Fitting a nanobody to a STAS/SEC14 domain

How does a binder cover a greasy surface while satisfying the charges around it? That is the problem posed by this site on a STAS/SEC14 domain-containing protein from Bacteroidota, where hydrophobic side chains on helices sit alongside acidic residues that are costly to take out of water.

Here is the target: MDYSIKIDHDNKIIRYRHTGIIKKEDIGNAWESFLKMEEFTKSGYNLLSDYRNSTFDIGVKDVDSVSESMKSFKTFIEGKKQSLILDDGFSTAISVLFVDKVYKKTGFRVKVFSTEEAALRWLLG

And here is the starting nanobody: QWQLVESGGGLVQAGGSLRLSCTASGFTISNFIMGWYRQTAGNEREWVAAILNDGIAFYADSVKGRFTISRDNAKNTVYLQMNSLKPEDTAVYYCAATDLETGLRGRDDYYWGQGTPVTVSS

Backbone model:
Amino acid sequence: MDYSIKIDHDNKIIRYRHTGIIKKEDIGNAWESFLKMEEFTKSGYNLLSDYRNSTFDIGVKDVDSVSESMKSFKTFIEGKKQSLILDDGFSTAISVLFVDKVYKKTGFRVKVFSTEEAALRWLLG
Amino acid sequence: QWQLVESGGGLVQAGGSLRLSCTASGFTISNFIMGWYRQTAGNEREWVAAILNDGIAFYADSVKGRFTISRDNAKNTVYLQMNSLKPEDTAVYYCAATDLETGLRGRDDYYWGQGTPVTVSS
Repeated sequence: MDYSIKIDHDNKIIRYRHTGIIKKEDIGNAWESFLKMEEFTKSGYNLLSDYRNSTFDIGVKDVDSVSESMKSFKTFIEGKKQSLILDDGFSTAISVLFVDKVYKKTGFRVKVFSTEEAALRWLLG
Repeated sequence: QWQLVESGGGLVQAGGSLRLSCTASGFTISNFIMGWYRQTAGNEREWVAAILNDGIAFYADSVKGRFTISRDNAKNTVYLQMNSLKPEDTAVYYCAATDLETGLRGRDDYYWGQGTPVTVSS
């Protein structure tokens, strides 16, 4: 498993970290994990996803398919937030395309940052 | 066969401005996302800015409000306007390109220029 999940009860967030090359299947696996966590599904915890030291092997068609598939669990994500921390511009560009599509389809708010400080500030504010 | 060539680097005093250009040959940038990265000695390349083929731009938090990326597809050129420069902006600046339709398989698969040095003196 190339990723880790840690629960931050003080801030009521789930901290996800994944490094290396991130594929569409990795995004799917992460969501399967979040949907099994009562902190996310019942207790209202938001997500901090740290993709520093990674790049997305994800194209525009993958963005469409991922955002479309997330409609199947809209009730668990509508109104919630996810910060993405990225240190690569092309991964940032593909992620922002995802941000717009997923919000329109599900009401899930995602925002992209290059530092953990900015990501936390938005997520907790 | 293909090439990205940066220009416009140089020496500038803190608070000053520079405009970098990157011209592609051997391919057209109209279907590519374009970006700027920078590198200091002993460190990995740091992302600075990126711009989609439709002109939507993104910036690293460290340069937001100071740097502006733009593209002119007719000239096959991407630009980086750098204002309010700081000594911390001293680096070799690299132009990069990738095709989002096929996926991003890592930085080794991006098209890279050879870089243009920028020095910001205090």

Residues are numbered sequentially along each chain, without an antibody numbering scheme. All the structures and binding outcomes here come from computation, and none has been measured. Each trial mutates the best design so far, which we call the reference, and is judged against it.

We begin with the binder's Ile33 to Asp in CDR1 and Leu100 to Pro in CDR3. In this variant, the predicted interaction is strengthened. Asp33 keeps isoleucine's contact with target Phe90 but loses Ala93, and proline, lacking an amide hydrogen, gives up a backbone hydrogen bond to target Val60. Those losses hardly explain a gain, though new contacts elsewhere may compensate, including binder Tyr37 against target Phe90. This variant becomes the reference.

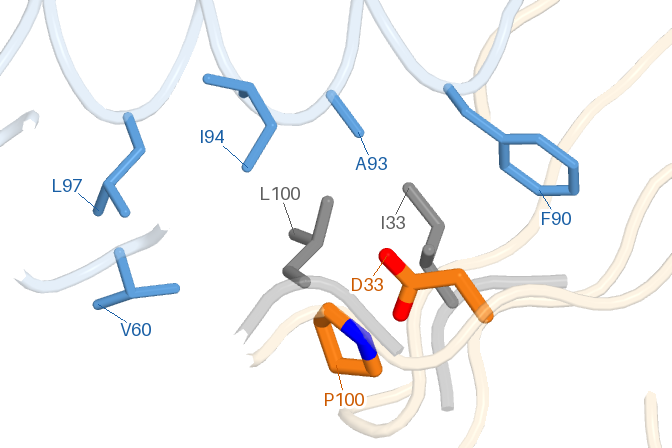
Leu100 to Pro and Ile33 to Asp near target Val60, Phe90 and Ala93, with old side chains gray, new ones orange and target residues blue. Only one of the repeated predictions is pictured each time, with dashes for its possible hydrogen bonds; some don't hold up in repeat predictions, and the text doesn't count them.

Next come Gly106 to Asp and Tyr110 to His, both in CDR3. These mutations sharply decrease the binder's predicted affinity. In the reference, the Gly106 backbone hydrogen-bonds to target Thr55, while Tyr110 bonds to target Asp88 and leans on Phe90. The variant cannot be placed reliably, so we can only guess that another carboxylate is unwelcome near this acidic edge.

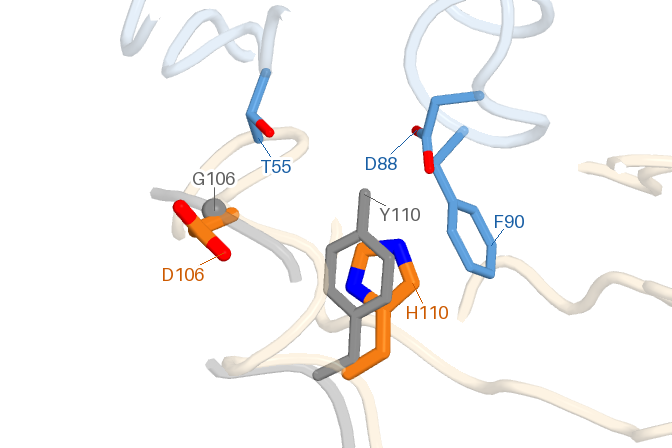
Tyr110 to His and Gly106 to Asp, with target Thr55, Asp88 and Phe90.

Now take Phe58 to Met in CDR2, with Pro100 to Gln, Gly103 to Lys and Arg107 to Asn in CDR3. The combination seems to hurt predicted binding badly. It removes an aromatic ring from target Thr92, Ala93 and Val96, and an arginine from a salt bridge with target Asp88. Either loss could matter, but no dependable complex emerges to tell us.

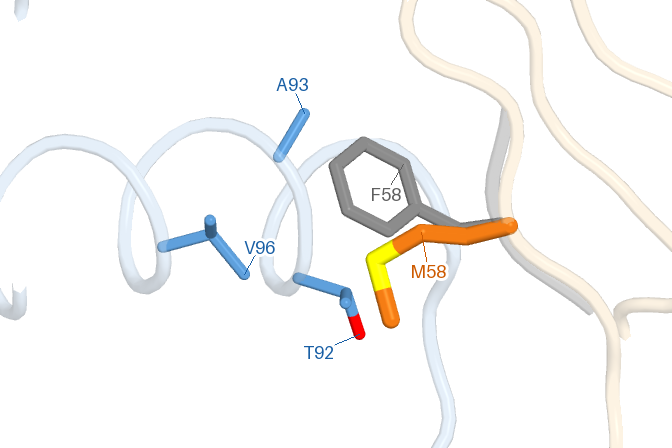
Phe58 to Met, overlaid on the earlier design's pose beside target Thr92, Ala93 and Val96.

With Gly106 to Ala and Tyr110 to Phe, the binder is predicted to hold the target far less tightly. The chemistry changes little: a methyl group appears beside target Thr55, and the hydroxyl suited to bonding with target Asp88 disappears. Yet the binder's placement becomes uncertain. The loop may need glycine's flexibility, or it may miss the hydroxyl.

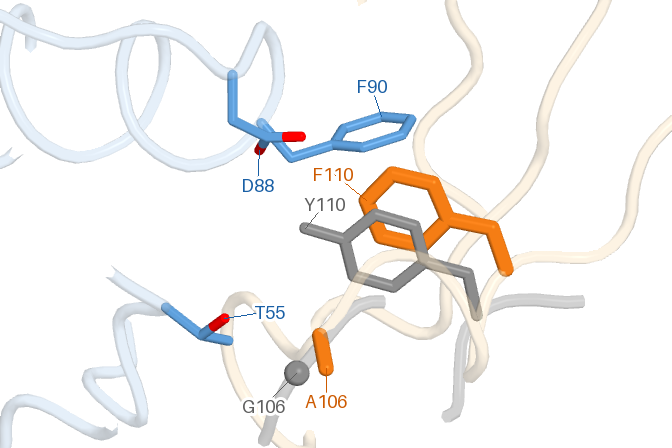
Tyr110 to Phe and Gly106 to Ala, with target Thr55, Asp88 and Phe90.

The binder is next changed by Leu52 to Tyr in CDR2 and Gly103 to Val in CDR3. What follows is a large impairment of modelled binding. Leu52 rests on target Ala93 in the reference, and Gly103 skims the target loop from Phe56 to Gly59. Both replacements are bulkier, so crowding is plausible, though we have no trustworthy structure to confirm it.

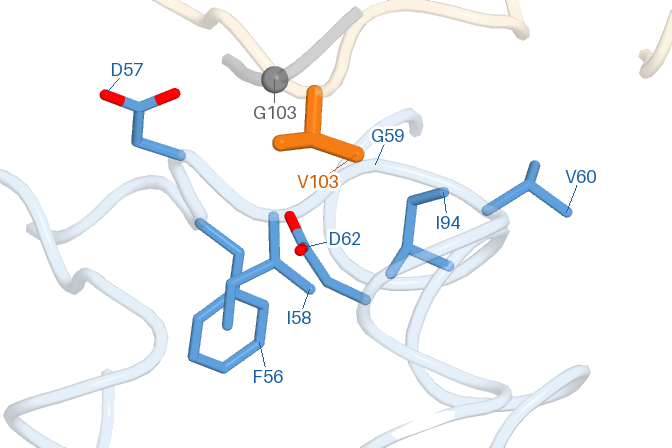
Gly103 to Val, overlaid on the earlier design's pose beside target Phe56 through Val60.

Still working from the first trial's design, we try Asp33 to Leu, Ile56 to Arg, Pro100 to Leu and Tyr110 to Trp. This variant's computed affinity rises above the reference. Leu33 offers a hydrocarbon surface to target Phe90 and Ala93, and Leu100 restores the backbone bond to target Val60. In CDR2, where isoleucine had no lasting partner, Arg56 forms a salt bridge with target Asp100. Trp110 stays against target Phe90 but loses the bond to Asp88. We cannot divide up the credit, and all four mutations carry forward.

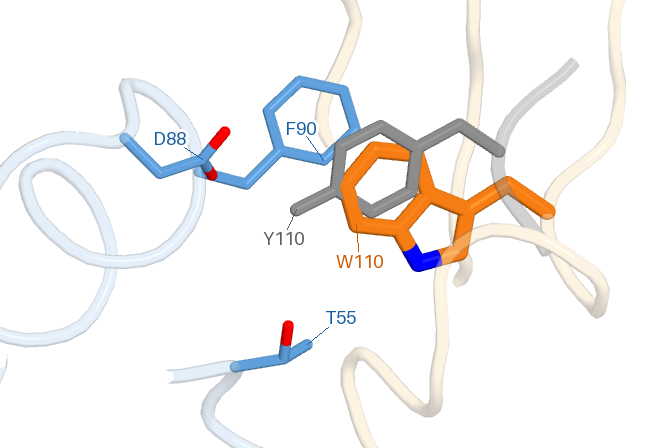
Tyr110 to Trp, with target Thr55, Asp88 and Phe90.

The next variant carries Leu33 to Ile, Phe58 to Gly, Arg105 to Ser and Gly106 to Ile, and its predicted interaction is greatly weakened. No clear binding geometry survives. Glycine leaves no side chain to cover target Thr92, Ala93 and Val96, while Ile106 adds bulk near target Thr55. Those seem likelier causes than swapping hydrocarbons beside target Phe90, or replacing Arg105, which bonded to target Asp57 through the backbone.

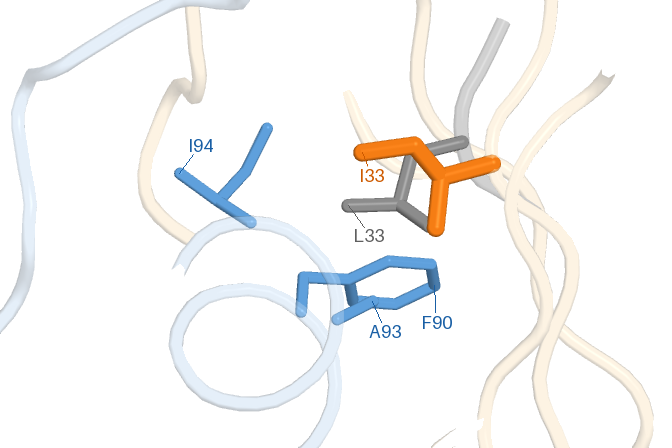
Leu33 to Ile, with target Phe90, Ala93 and Ile94.

Within the binder, Gly35 to Phe in CDR1 and Leu104 to Val in CDR3 steeply decrease the expected affinity. In the reference, Gly35 just grazes target Phe90, while Leu104 contacts target Phe56, Phe90 and Ile94. The variant's own contacts are unresolved, but it may crowd one side of Phe90 with a new ring while withdrawing cover from another.

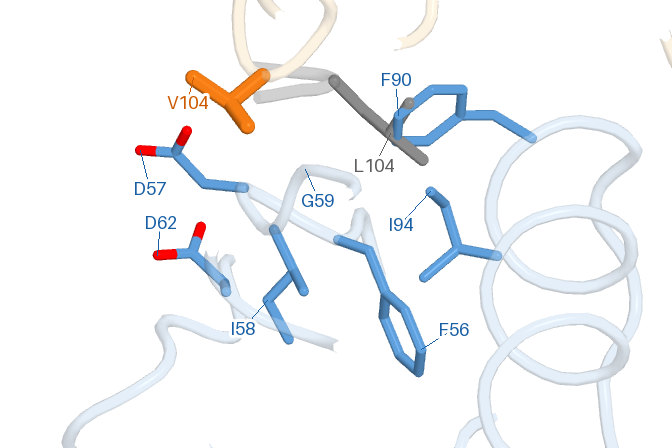
Leu104 to Val, with target Phe56, Ile58, Phe90 and Ile94.

Now take Leu33 to Ile with three CDR3 mutations, Thr98 to Ala, Arg105 to Tyr and Trp110 to Arg. Together they seem to help predicted binding. Ile33 and Ala98 keep their predecessors' contacts, both touching target Phe90. Tyr105 trades a backbone bond to target Asp57 for packing against Thr55 and Phe90 and a hydrogen bond to Asp88. Arg110, unlike the tryptophan, makes no consistent contact. It looks as though Tyr105 takes over the job Tyr110 once did, serving a greasy ring and a carboxylate at once, although this mutation is not tested alone. This is our new reference.

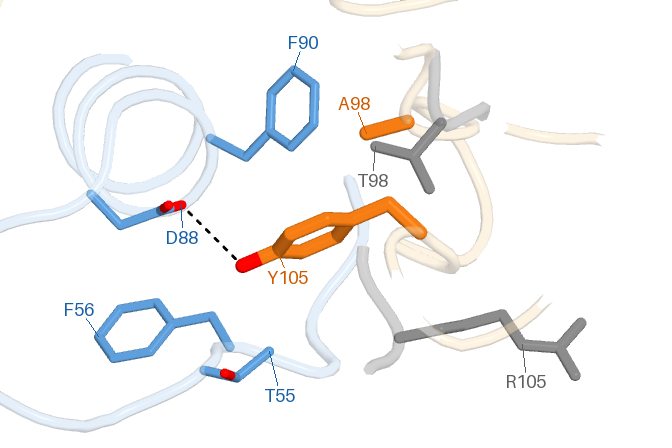
Arg105 to Tyr and Thr98 to Ala near target Thr55, Asp88 and Phe90, with the old binder overlaid on the new pose.

With Phe58 to Tyr and, in CDR3, Glu101 to Lys, the modelled binder appears to bind much less tightly. One mutation adds a hydroxyl over the largely nonpolar patch of target Thr92, Ala93 and Val96. The other puts a positive charge where glutamate brushed target Lys61. Either could be costly, but the complex is too uncertain to say.

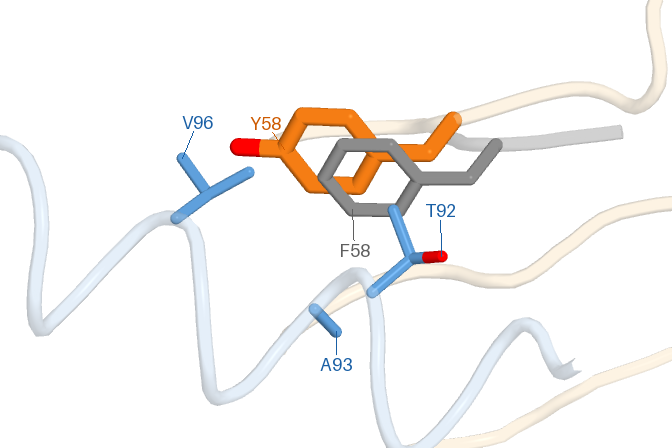
Phe58 to Tyr, with target Thr92, Ala93 and Val96.

The same positions are then changed by Phe58 to Leu and Glu101 to Phe. What follows for predicted binding is severe impairment. Leu58 still touches target Thr92, Ala93 and Val96, and Phe101 now lies against target Val60, so the contacts do not explain the loss. Perhaps leucine covers the helix less well than a flat ring does.

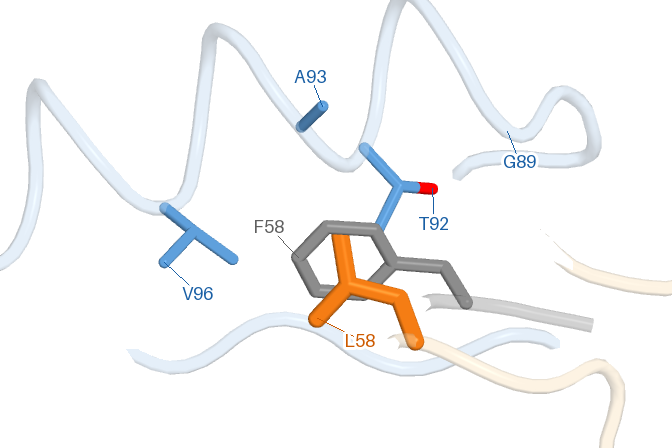
Phe58 to Leu, with target Gly89, Thr92, Ala93 and Val96.

Next come Ile33 to Asp, Ala98 to Leu, Tyr105 to Arg and Arg110 to Trp. The variant's computed affinity sinks far below the reference, and it finds no convincing seat on the target. Asp33, Arg105 and Trp110 have each appeared in earlier references, which casts suspicion on Leu98, a larger residue beside target Phe90. Losing Tyr105's hold on target Asp88 and Phe90 may also contribute.

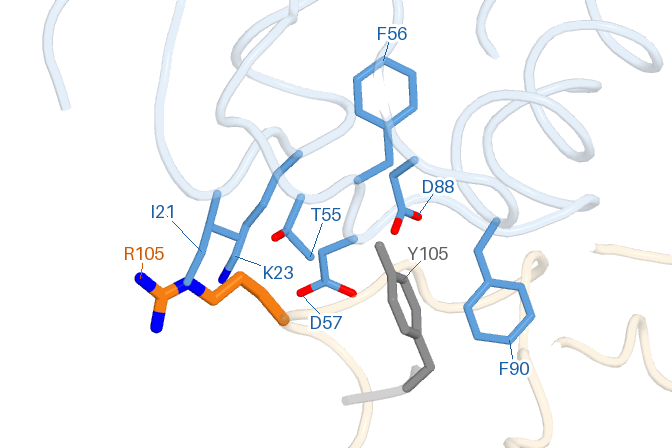
Tyr105 to Arg, overlaid on the earlier design's pose beside target Thr55, Asp88 and Phe90.

In the variant with Phe58 to Ile and Gly103 to Arg, the modelled interaction is much weakened. Where glycine only skimmed the surface, Arg103 gains salt bridges to target Asp57 and Asp62. But Ile58 no longer reaches target Val96, binder Leu100 loses its backbone bond to target Val60, and binder Tyr105 leaves target Phe90. The new charge pairs apparently cannot pay for the disturbed fit.

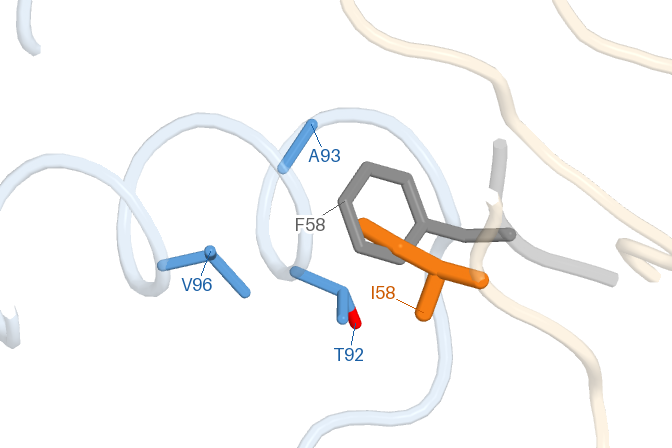
Phe58 to Ile, with target Thr92, Ala93 and Val96.

Another trial combines Ile33 to Asp, Leu52 to Glu, Ala98 to Leu and Tyr105 to Arg. These mutations greatly decrease predicted affinity and leave the binding geometry undefined. Acids replace the hydrocarbons that covered target Phe90, Ala93 and Leu97, where burying charge should be expensive. The larger residue at 98 and the missing tyrosine remain suspects too.

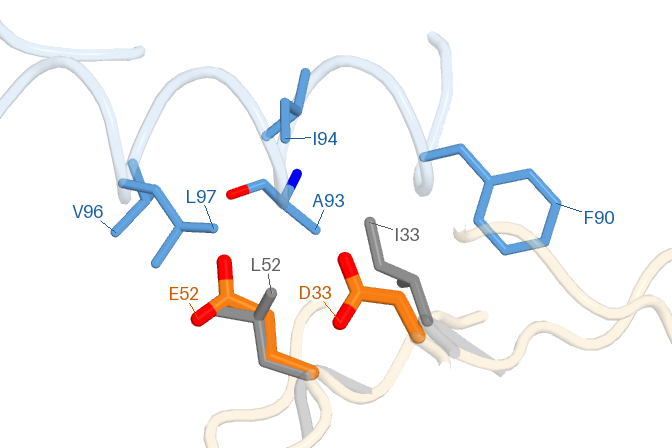
Leu52 to Glu and Ile33 to Asp, overlaid on the earlier design's pose beside target Phe90, Ala93 and Leu97.

Now consider Leu52 to Tyr with Ala96 to Phe in CDR3. The pair seems to hurt modelled binding severely. In the reference, Leu52 meets target Ala93 and Leu97, and Ala96 meets target Phe90. Rings may simply not fit, though the variant gives no credible arrangement to inspect. Both Tyr52 variants fare poorly, but each carries a second mutation.

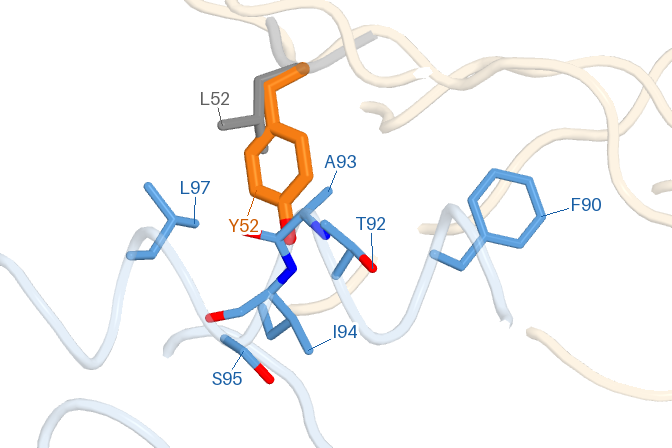
Leu52 to Tyr, overlaid on the earlier design's pose beside target Phe90, Ala93 and Leu97.

With Phe58 to Trp and Gly103 to Val, the binder is expected to bind far less tightly. Tryptophan enlarges the ring over target Thr92, Ala93 and Val96, and valine adds a branch where glycine passed close to target Phe56, Ile58 and Gly59. With the binder's position in doubt, crowding remains an inference. The reference stands.

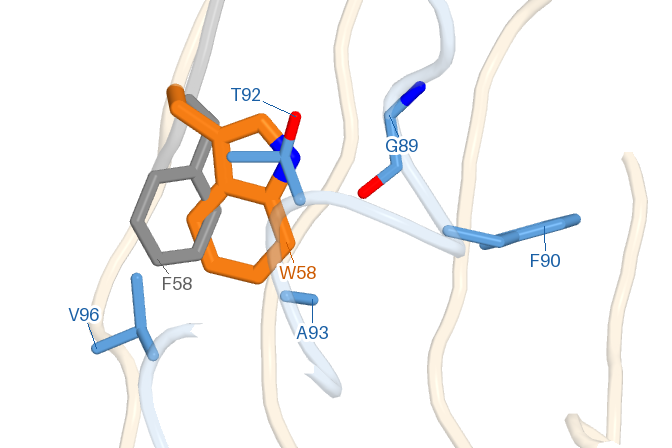
Phe58 to Trp, overlaid on the earlier design's pose beside target Thr92, Ala93 and Val96.

The best design overall comes from the ninth trial: QWQLVESGGGLVQAGGSLRLSCTASGFTISNFIMGWYRQTAGNEREWVAAILNDGRAFYADSVKGRFTISRDNAKNTVYLQMNSLKPEDTAVYYCAAADLETGLYGRDDRYWGQGTPVTVSS

It differs from the start by Ile56 to Arg, Thr98 to Ala, Arg105 to Tyr and Tyr110 to Arg. Its predicted binding is far better, and its interface is modelled with confidence.

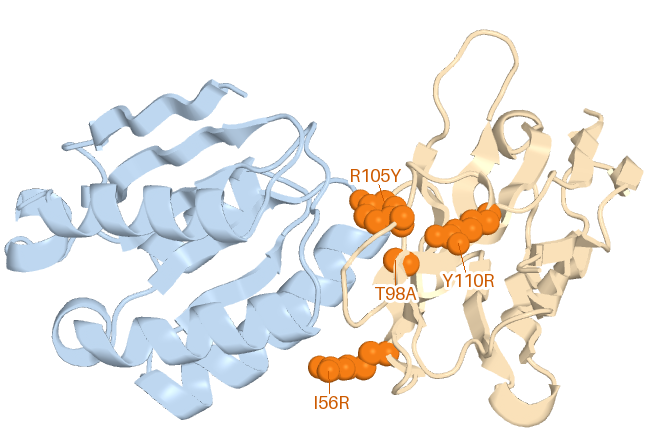
The whole final complex, with the target pale blue, the binder pale orange and side chains that differ from the start as orange spheres.

So what does this target want? The predictions favor a close hydrophobic enclosure for target Phe90, built from the binder's Ile33, small residues at 96 and 98, and tyrosines at 37 and 105 that also hydrogen-bond to target Asp88. Alongside, they favor binder Trp47 and Ala50 over target Gly89, Leu52 against target Ala93 and Leu97, and Phe58 across target Thr92, Ala93 and Val96. Around that core, binder Arg56 pairs with target Asp100, binder Asp61 bonds to target Ser114, and the backbone of binder Leu100 bonds to target Val60.

The predictions disfavor every variant that replaces the binder's Phe58 or Leu52, or adds a side chain at Gly35, Gly103 or Gly106. They also argue against Phe at 96 and Leu at 98. Because mutations always come in groups here, these cautions are inferences. Taken together, they favor preserving the snug fit on the helix, and adding charge at the rim only where that fit is undisturbed.